The target is a tautomerase family protein from Alphaproteobacteria, possibly a single domain of it: MVYRTFHGRDTGVLSGFTGIYRIEVLSHSQDRRMPFNKLHVPQDLPASMCHAINDLLHECLVETCGVNPDDFFCIVSRYPADDMIFHPTFLGDRDPAATIVIEIALLAGRSDEQKEALFVDMRNRLAGIGFEPANSIMFLIENNPIDWSFSPAGSVKSVLGRSNG

The starting binder is an antibody Fv: VH: QVQLQQSGAELVRAGSSVKMSCKASGYSFTLYNMNWVKQRPGQGLEWIGYINPYKGKTSYNEKFKGKTTLTVDRSSSTAYMQLRSLTSEDAAVYFCARNKSRNFNYPLVILYSWGQGTTLTVSS VL: DIQMTQTTSSLSASLGDRVTISCRASQDLTVFLNWYQQKPDGTVKLLIYYTKILVSGVPSRFSGSGSGTDYSLTISNLEHEDIATYFCQQDHGLPATFGGGTKLEIK

Here is the predicted structure of the unmutated complex.
Amino acid sequence: MVYRTFHGRDTGVLSGFTGIYRIEVLSHSQDRRMPFNKLHVPQDLPASMCHAINDLLHECLVETCGVNPDDFFCIVSRYPADDMIFHPTFLGDRDPAATIVIEIALLAGRSDEQKEALFVDMRNRLAGIGFEPANSIMFLIENNPIDWSFSPAGSVKSVLGRSNG
Amino acid sequence: QVQLQQSGAELVRAGSSVKMSCKASGYSFTLYNMNWVKQRPGQGLEWIGYINPYKGKTSYNEKFKGKTTLTVDRSSSTAYMQLRSLTSEDAAVYFCARNKSRNFNYPLVILYSWGQGTTLTVSS
Amino acid sequence: DIQMTQTTSSLSASLGDRVTISCRASQDLTVFLNWYQQKPDGTVKLLIYYTKILVSGVPSRFSGSGSGTDYSLTISNLEHEDIATYFCQQDHGLPATFGGGTKLEIK
Repeated sequence: MVYRTFHGRDTGVLSGFTGIYRIEVLSHSQDRRMPFNKLHVPQDLPASMCHAINDLLHECLVETCGVNPDDFFCIVSRYPADDMIFHPTFLGDRDPAATIVIEIALLAGRSDEQKEALFVDMRNRLAGIGFEPANSIMFLIENNPIDWSFSPAGSVKSVLGRSNG
Repeated sequence: QVQLQQSGAELVRAGSSVKMSCKASGYSFTLYNMNWVKQRPGQGLEWIGYINPYKGKTSYNEKFKGKTTLTVDRSSSTAYMQLRSLTSEDAAVYFCARNKSRNFNYPLVILYSWGQGTTLTVSS
Repeated sequence: DIQMTQTTSSLSASLGDRVTISCRASQDLTVFLNWYQQKPDGTVKLLIYYTKILVSGVPSRFSGSGSGTDYSLTISNLEHEDIATYFCQQDHGLPATFGGGTKLEIK
């Protein structure tokens, strides 16, 4: 039998599997792949600090959200202060010119508890390297294997479906 | 679990060369730089350099350029270090150590997992 | 090259003590300072990276602090397993360089 209380088991679809022997492991394996991160940072942030933030984010994702330690996709975008237009006090107290934005695209399936732990843990790590915790904005973009393409071979759903012979 | 298994102790004559190995397991070998570190008794630790296992690109501490050559065999997940023209100054314990970071474009040197070390003795 | 100095080459302390090991750099490291423990059998492990972030599984009695050129490792409530040599290492720039080490013994 398998794990998966939020996905039913059905013929021909990736919808749901239930408290079944060994296959709950297979669903978790897929959920652990392919985070794509964007770091939106002030123009003057040194590249070494961007690399440290990416490293901390990846470890945080591994520890809180079960991401595969070997997967890494990240781009860094840099902005002049005039292009970073953020409400200074919405649900916090931030300096817009010094705020970093961490955008995380990943496969759906993490719990509320995992997401809360991610945000808390990442802010603690940022504070540890000298970033003011209030000067960070984080959000997740969750989706499904059909929503990803890494090559001309097709979507992640198509490629993985072909190799599951 | 990450494991780095280094080759056994070496006793080598001055003037000759030696090649030691570091066999990696428990992770994707090509995704992380492999570093090498020298430890002489009473002299602490010296970073020798690293190799990127995917493309074979190296970065050496200038002190060890000309003395050392770092290579990899991707099919066996093994890193190698060759030392040439051995002198008594080369007698040391040599460690391989896997970098923490997967960032090949600007690698931070954070030595996350260490091998057990290979002792090199140089005879006159 | 960035010079790393650990002026105290050995320390002796009692079980349960708080010990601080100092490390000084020849230039500003921002936060790029790591700490390693080498046990008497020669095995080495990373304790702390980015000045104060503990590696998973390292006991919370270890802590790191510092900025600029001055850094320290603090061990509270010393235990027998803490007998080791401790090295700081900068990765602010290549070549990576280490301090000379501080050997900790428990009397």

The site is mostly helical, centred on target residues S48 to E59, with a loop carrying D70 and F72 alongside. Numbering is sequential along each chain; binder residues are marked VH or VL, and unmarked residues are the target's. All structures are computed, and each substitution's effect is inferred from those models rather than measured.

How does VH L31N/K100Y with VL S56R stack up against the starting design on predicted binding? VH L31 rests on D70 and F72, VH K100 forms salt bridges with D55 and E59, and VL S56 has no steady contact.

Result: Far behind it. No reliable pose emerges. Losing the positive charge beside acidic residues is a plausible cause, but the substitutions cannot be separated.

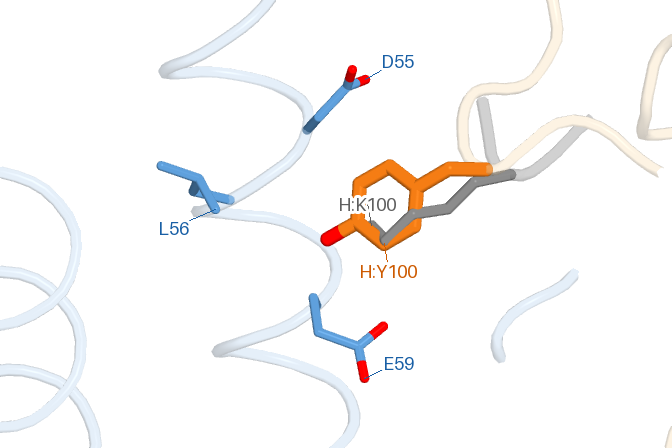
VH K100Y near D55, L56 and E59, with the old side chain gray, the new one orange and target residues blue. Dashes in these pictures mark polar contacts in a single prediction; the text follows the consensus of the predictions, so the two can differ.

Consider VH Y106W, in CDR-H3, where the tyrosine lies against S48 and H51. Does it raise, lower or preserve predicted binding?

Result: Preserves it. Tryptophan touches A47 and H51, apparently an even trade. The starting design remains the running best.

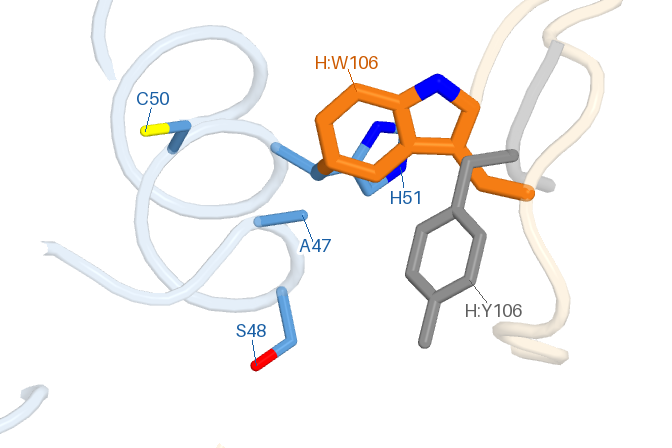
VH Y106W near A47, S48 and H51.

Verdict on VL V31M/K52L? VL V31 touches I129, and VL K52 touches G128.

Result: Predicted to be strongly detrimental. The model finds no dependable pose, leaving no contacts to explain the drop. Crowding by the longer methionine and loss of the polar lysine are both possibilities.

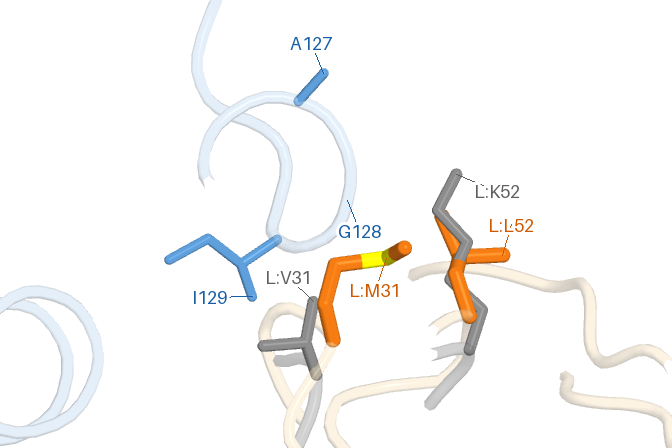
VL V31M/K52L near A127, G128 and I129.

How does VH Y106V, which removes the ring beside S48 and H51, compare with the running best?

Result: Roughly level in predicted binding, and not kept. Valine still reaches H51, suggesting that this position needs no aromatic ring.

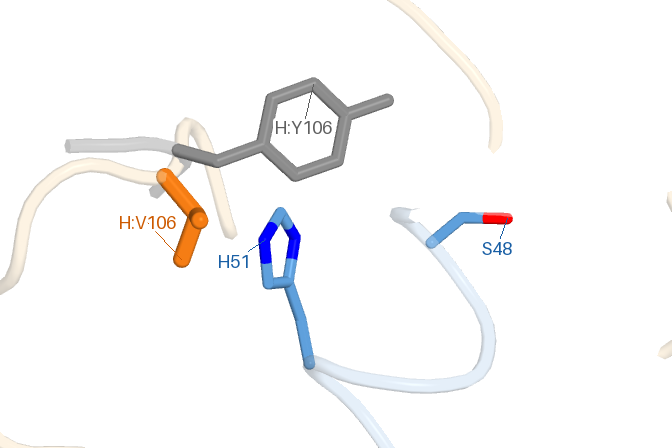
VH Y106V near S48 and H51.

Consider VH Y27R/S28H, in CDR-H1. VH Y27 has no steady contact, while VH S28 hydrogen-bonds to D70. What happens to predicted binding?

Result: It falls. Histidine keeps the bond and also leans on D70, while arginine finds no lasting partner. The contacts do not explain the decline.

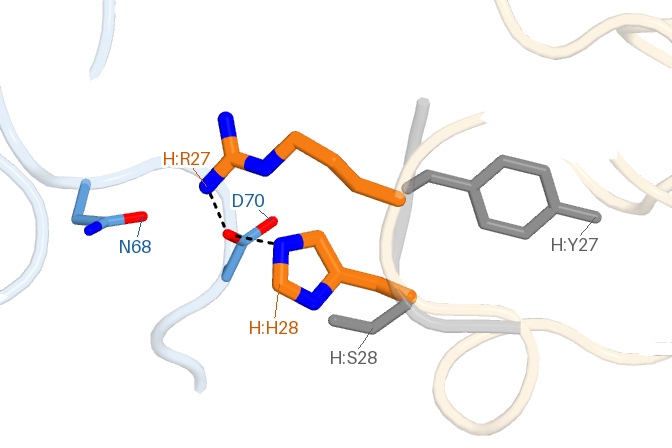
VH Y27R/S28H near N68 and D70.

Verdict on VL I53Q, in CDR-L2, where the isoleucine sits against L56?

Result: Beneficial in the prediction, making this the running best. Glutamine retains L56 and hydrogen-bonds to both the backbone and side chain of R125, which VL Y49 now also bonds to. An amide can donate and accept hydrogen bonds, as isoleucine's side chain cannot, and this probably outweighs the contacts lost at F72, G128 and I129.

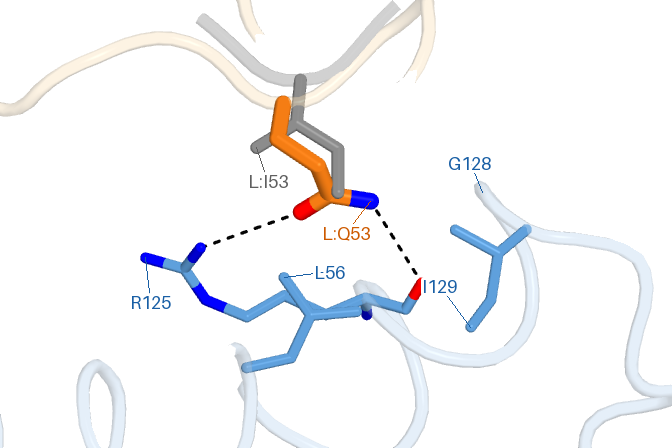
VL I53Q near L56, R125, G128 and I129.

How does VL K52R stack up against the running best, whose lysine now only grazes G128?

Result: Roughly level in the model. Arginine rests on G128 and hydrogen-bonds to its backbone, but the added bond brings no clear gain, and the candidate is set aside.

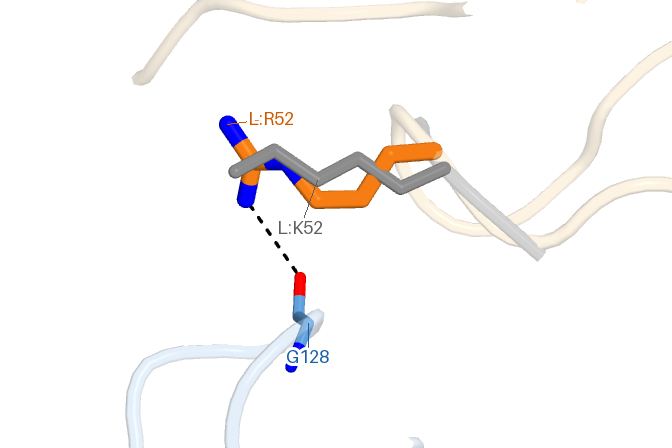
VL K52R near G128.

Consider VL Y49P, replacing the framework tyrosine that hydrogen-bonds to R125. Does predicted binding rise, fall or hold?

Result: It holds, and tyrosine stays. Proline makes no steady contact, and VL Q53 loses its bond to the R125 side chain. A regained salt bridge between VH K100 and D55 may compensate.

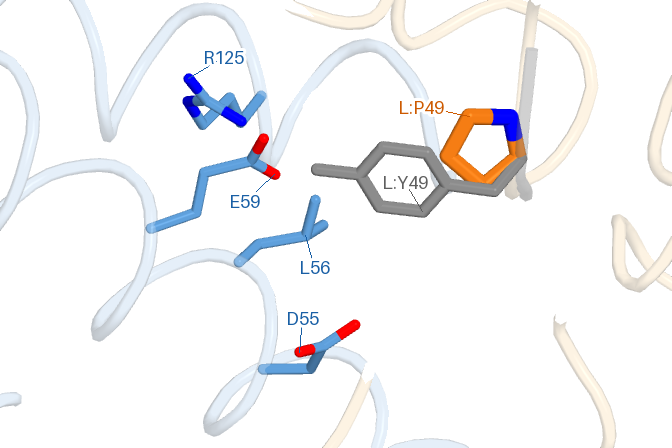
VL Y49P near D55, L56, E59 and R125.

Verdict on VH Y32F/Y106M with VL F32G? VH Y32 hydrogen-bonds to D70 and the P69 backbone, VH Y106 touches A47, S48 and H51, and VL F32 covers S48, M49 and A52.

Result: Predicted to be detrimental. The pose moves, methionine meets H51 and N54, and neither other new residue holds a contact. Hydrogen bonds from VH S28, VL Y49 and VL Q53 also disappear. Stripping the VL ring from its helix patch may contribute, though no substitution is isolated.

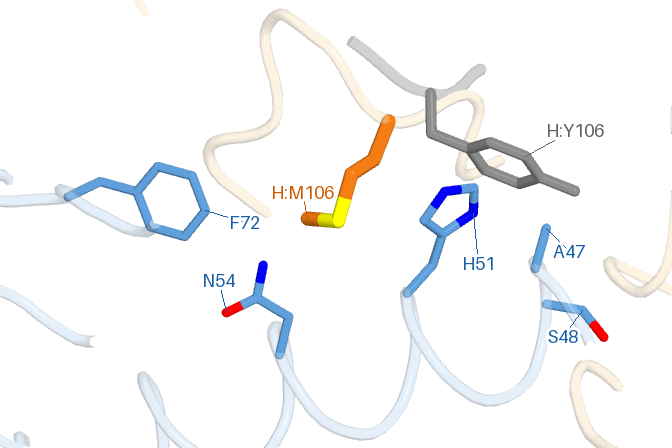
VH Y106M near S48, H51 and N54.

How does VH Y32Q with VL K52R compare with the running best? The tyrosine bonds to P69 and D70, and the lysine brushes G128.

Result: Ahead on predicted binding, and both substitutions carry forward. Glutamine has no steady contact, while VL R52 bonds to the G128 backbone. In a shifted pose, VH R102 gains a salt bridge with D70 and contact with P69, and VH L31 returns to F72. Since VL K52R alone is neutral, VH Y32Q seems to matter, alone or in combination, perhaps by making room for VH R102.

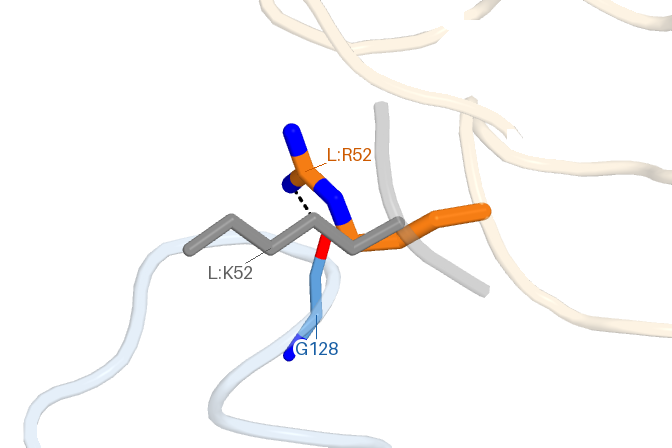
VL K52R near G128.

Consider VH S28D, replacing the serine that hydrogen-bonds to D70. Does it raise, lower or preserve predicted binding?

Result: Preserves it, and is not adopted. Aspartate scarcely reaches D70, as might be expected of like charges, so the serine's bond appears dispensable.

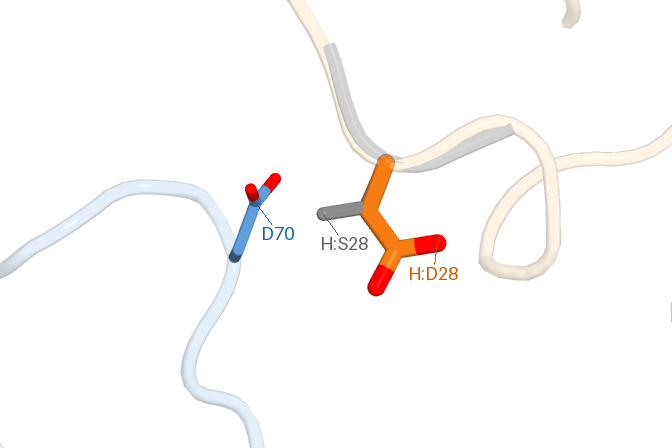
VH S28D near D70, with the old binder laid onto the new pose.

Verdict on VH S28D with VL F32L? The serine bonds to D70, and the phenylalanine lies across S48, M49 and A52.

Result: Strongly detrimental in the prediction. Aspartate again only skims D70, leucine makes faint contact with S48 and A52, and VH L31 leaves F72. With VH S28D neutral alone, suspicion falls on VL F32L: leucine probably cannot cover the helix as a broad, flat ring does.

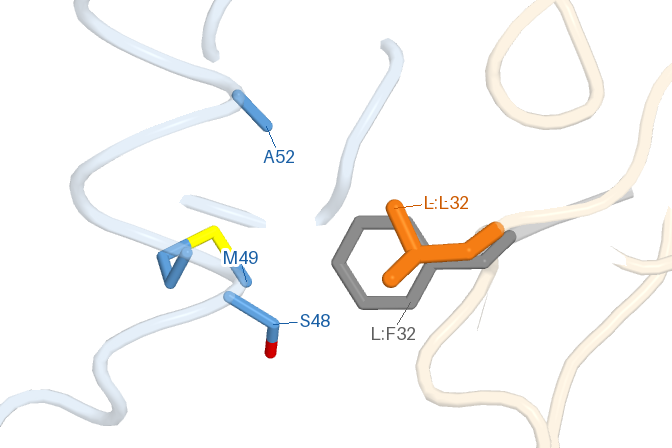
VL F32L near S48, M49 and A52.

How does VH Y54G/F104S stack up against the running best? Neither ring has a steady contact there, although VH F104 touches F72 in the starting design.

Result: Roughly level in predicted binding, and not kept. Neither replacement engages the target, so both rings seem expendable in this pose.

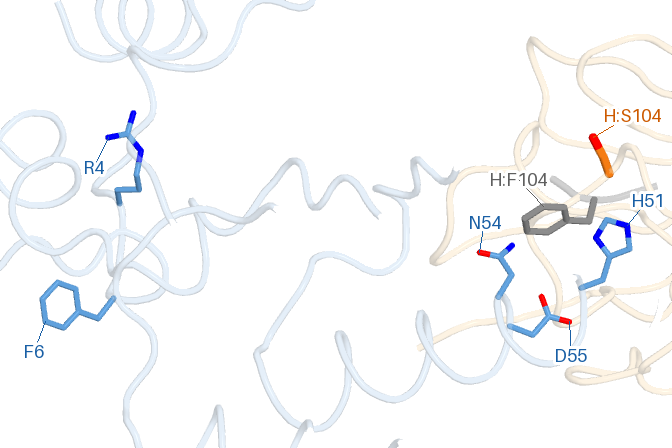
VH F104S near H51, N54 and D55.

Consider VH S28T, which adds a methyl group to the residue bonding with D70. How does predicted binding respond?

Result: It is preserved, and serine stays. The pose shifts, but threonine, which also has a hydroxyl, keeps the bond.

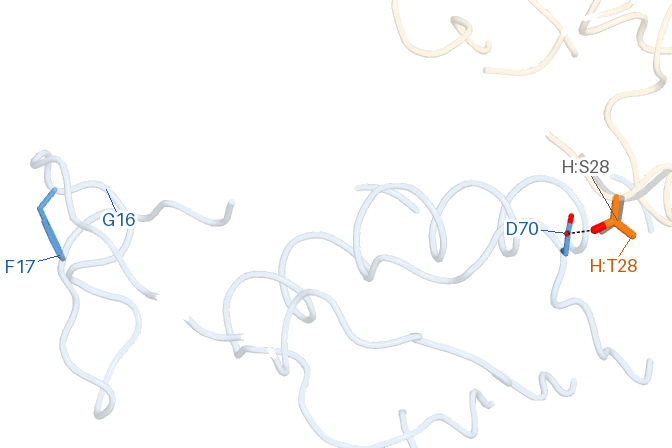
VH S28T near G16, F17 and D70.

Verdict on VH S28G with VL T30A? The serine bonds to D70, and the threonine just brushes M49.

Result: Predicted to be neutral, leaving the running best unchanged. Glycine bonds to D70 through its backbone, which may stand in for the hydroxyl. Alanine has no steady contact, and VH R102 slips off P69.

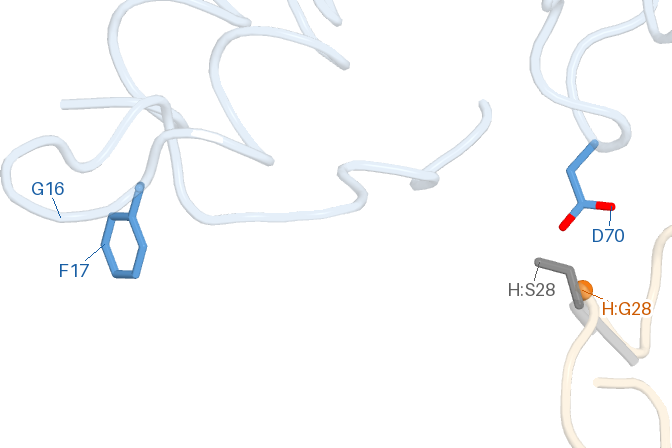
VH S28G near G16, F17 and D70.

How does VH S28T/N105S compare with the running best? VH S28 bonds to D70, while VH N105 has no regular partner.

Result: Roughly level in the model, and set aside. Threonine keeps the bond and the new serine grazes H51. The pose moves, taking VH L31 off F72 and VH R102 off H58 at no evident cost.

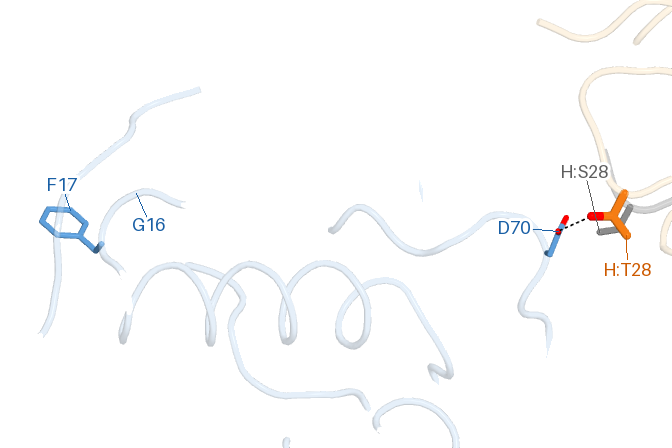
VH S28T near G16, F17 and D70.

Consider VH F104I with VL Y50L/R52T. VH F104 has no steady contact, VL Y50 touches A52, D55, L56 and I129 and hydrogen-bonds to D55, and VL R52 bonds to the G128 backbone. Does this raise, lower or preserve predicted binding?

Result: Raises it, and all three are kept. Isoleucine stays clear of the target, leucine retains only A52 and L56, and threonine maintains the G128 bond. The pose shifts, bringing VH L108 onto A52. Smaller side chains may let the loops settle better against the helix, but none can be credited individually.

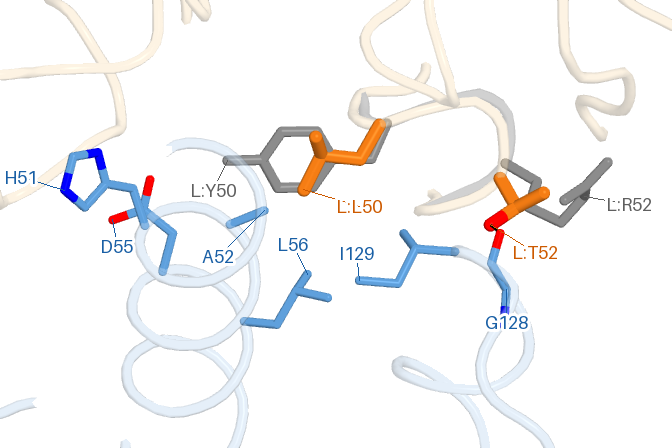
VL Y50L/R52T near A52, D55, L56 and G128.

This candidate is the overall best, predicted to bind far better than the start, with a confidently modelled interface. It carries VH Y32Q/F104I and VL Y50L/K52T/I53Q: VH: QVQLQQSGAELVRAGSSVKMSCKASGYSFTLQNMNWVKQRPGQGLEWIGYINPYKGKTSYNEKFKGKTTLTVDRSSSTAYMQLRSLTSEDAAVYFCARNKSRNINYPLVILYSWGQGTTLTVSS VL: DIQMTQTTSSLSASLGDRVTISCRASQDLTVFLNWYQQKPDGTVKLLIYLTTQLVSGVPSRFSGSGSGTDYSLTISNLEHEDIATYFCQQDHGLPATFGGGTKLEIK

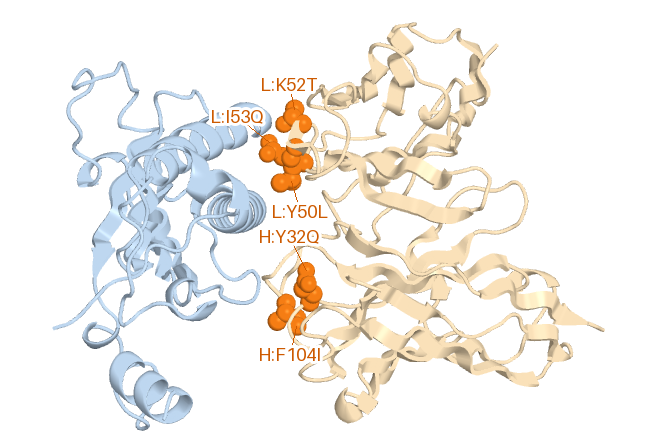
The final complex, target pale blue and binder pale orange, with side chains that differ from the start as orange spheres.

What does this target want from a binder? The predictions favor nonpolar cover on the helix: an aromatic ring at VL 32 over S48 and M49, with leucines at VL 50 and VH 108 around A52 and L56. Nearby, they favor polar partners, most clearly glutamine at VL 53 for R125, with threonine or arginine at VL 52 reaching the G128 backbone. In the best model, positive charges meet the acidic residues, VH K100 at E59 and VH R102 at D70, while VH S101 bonds to D55, VH L31 covers D70 and F72, and VL V31 touches I129. Glutamine is preferred to tyrosine at VH 32, at least alongside VL R52.

VH 28, 104 and 106 tolerate varied side chains. The predictions argue against shrinking VL F32, and against the combinations VL V31M/K52L, VH Y27R/S28H and VH L31N/K100Y with VL S56R, whose individual culprits remain unknown.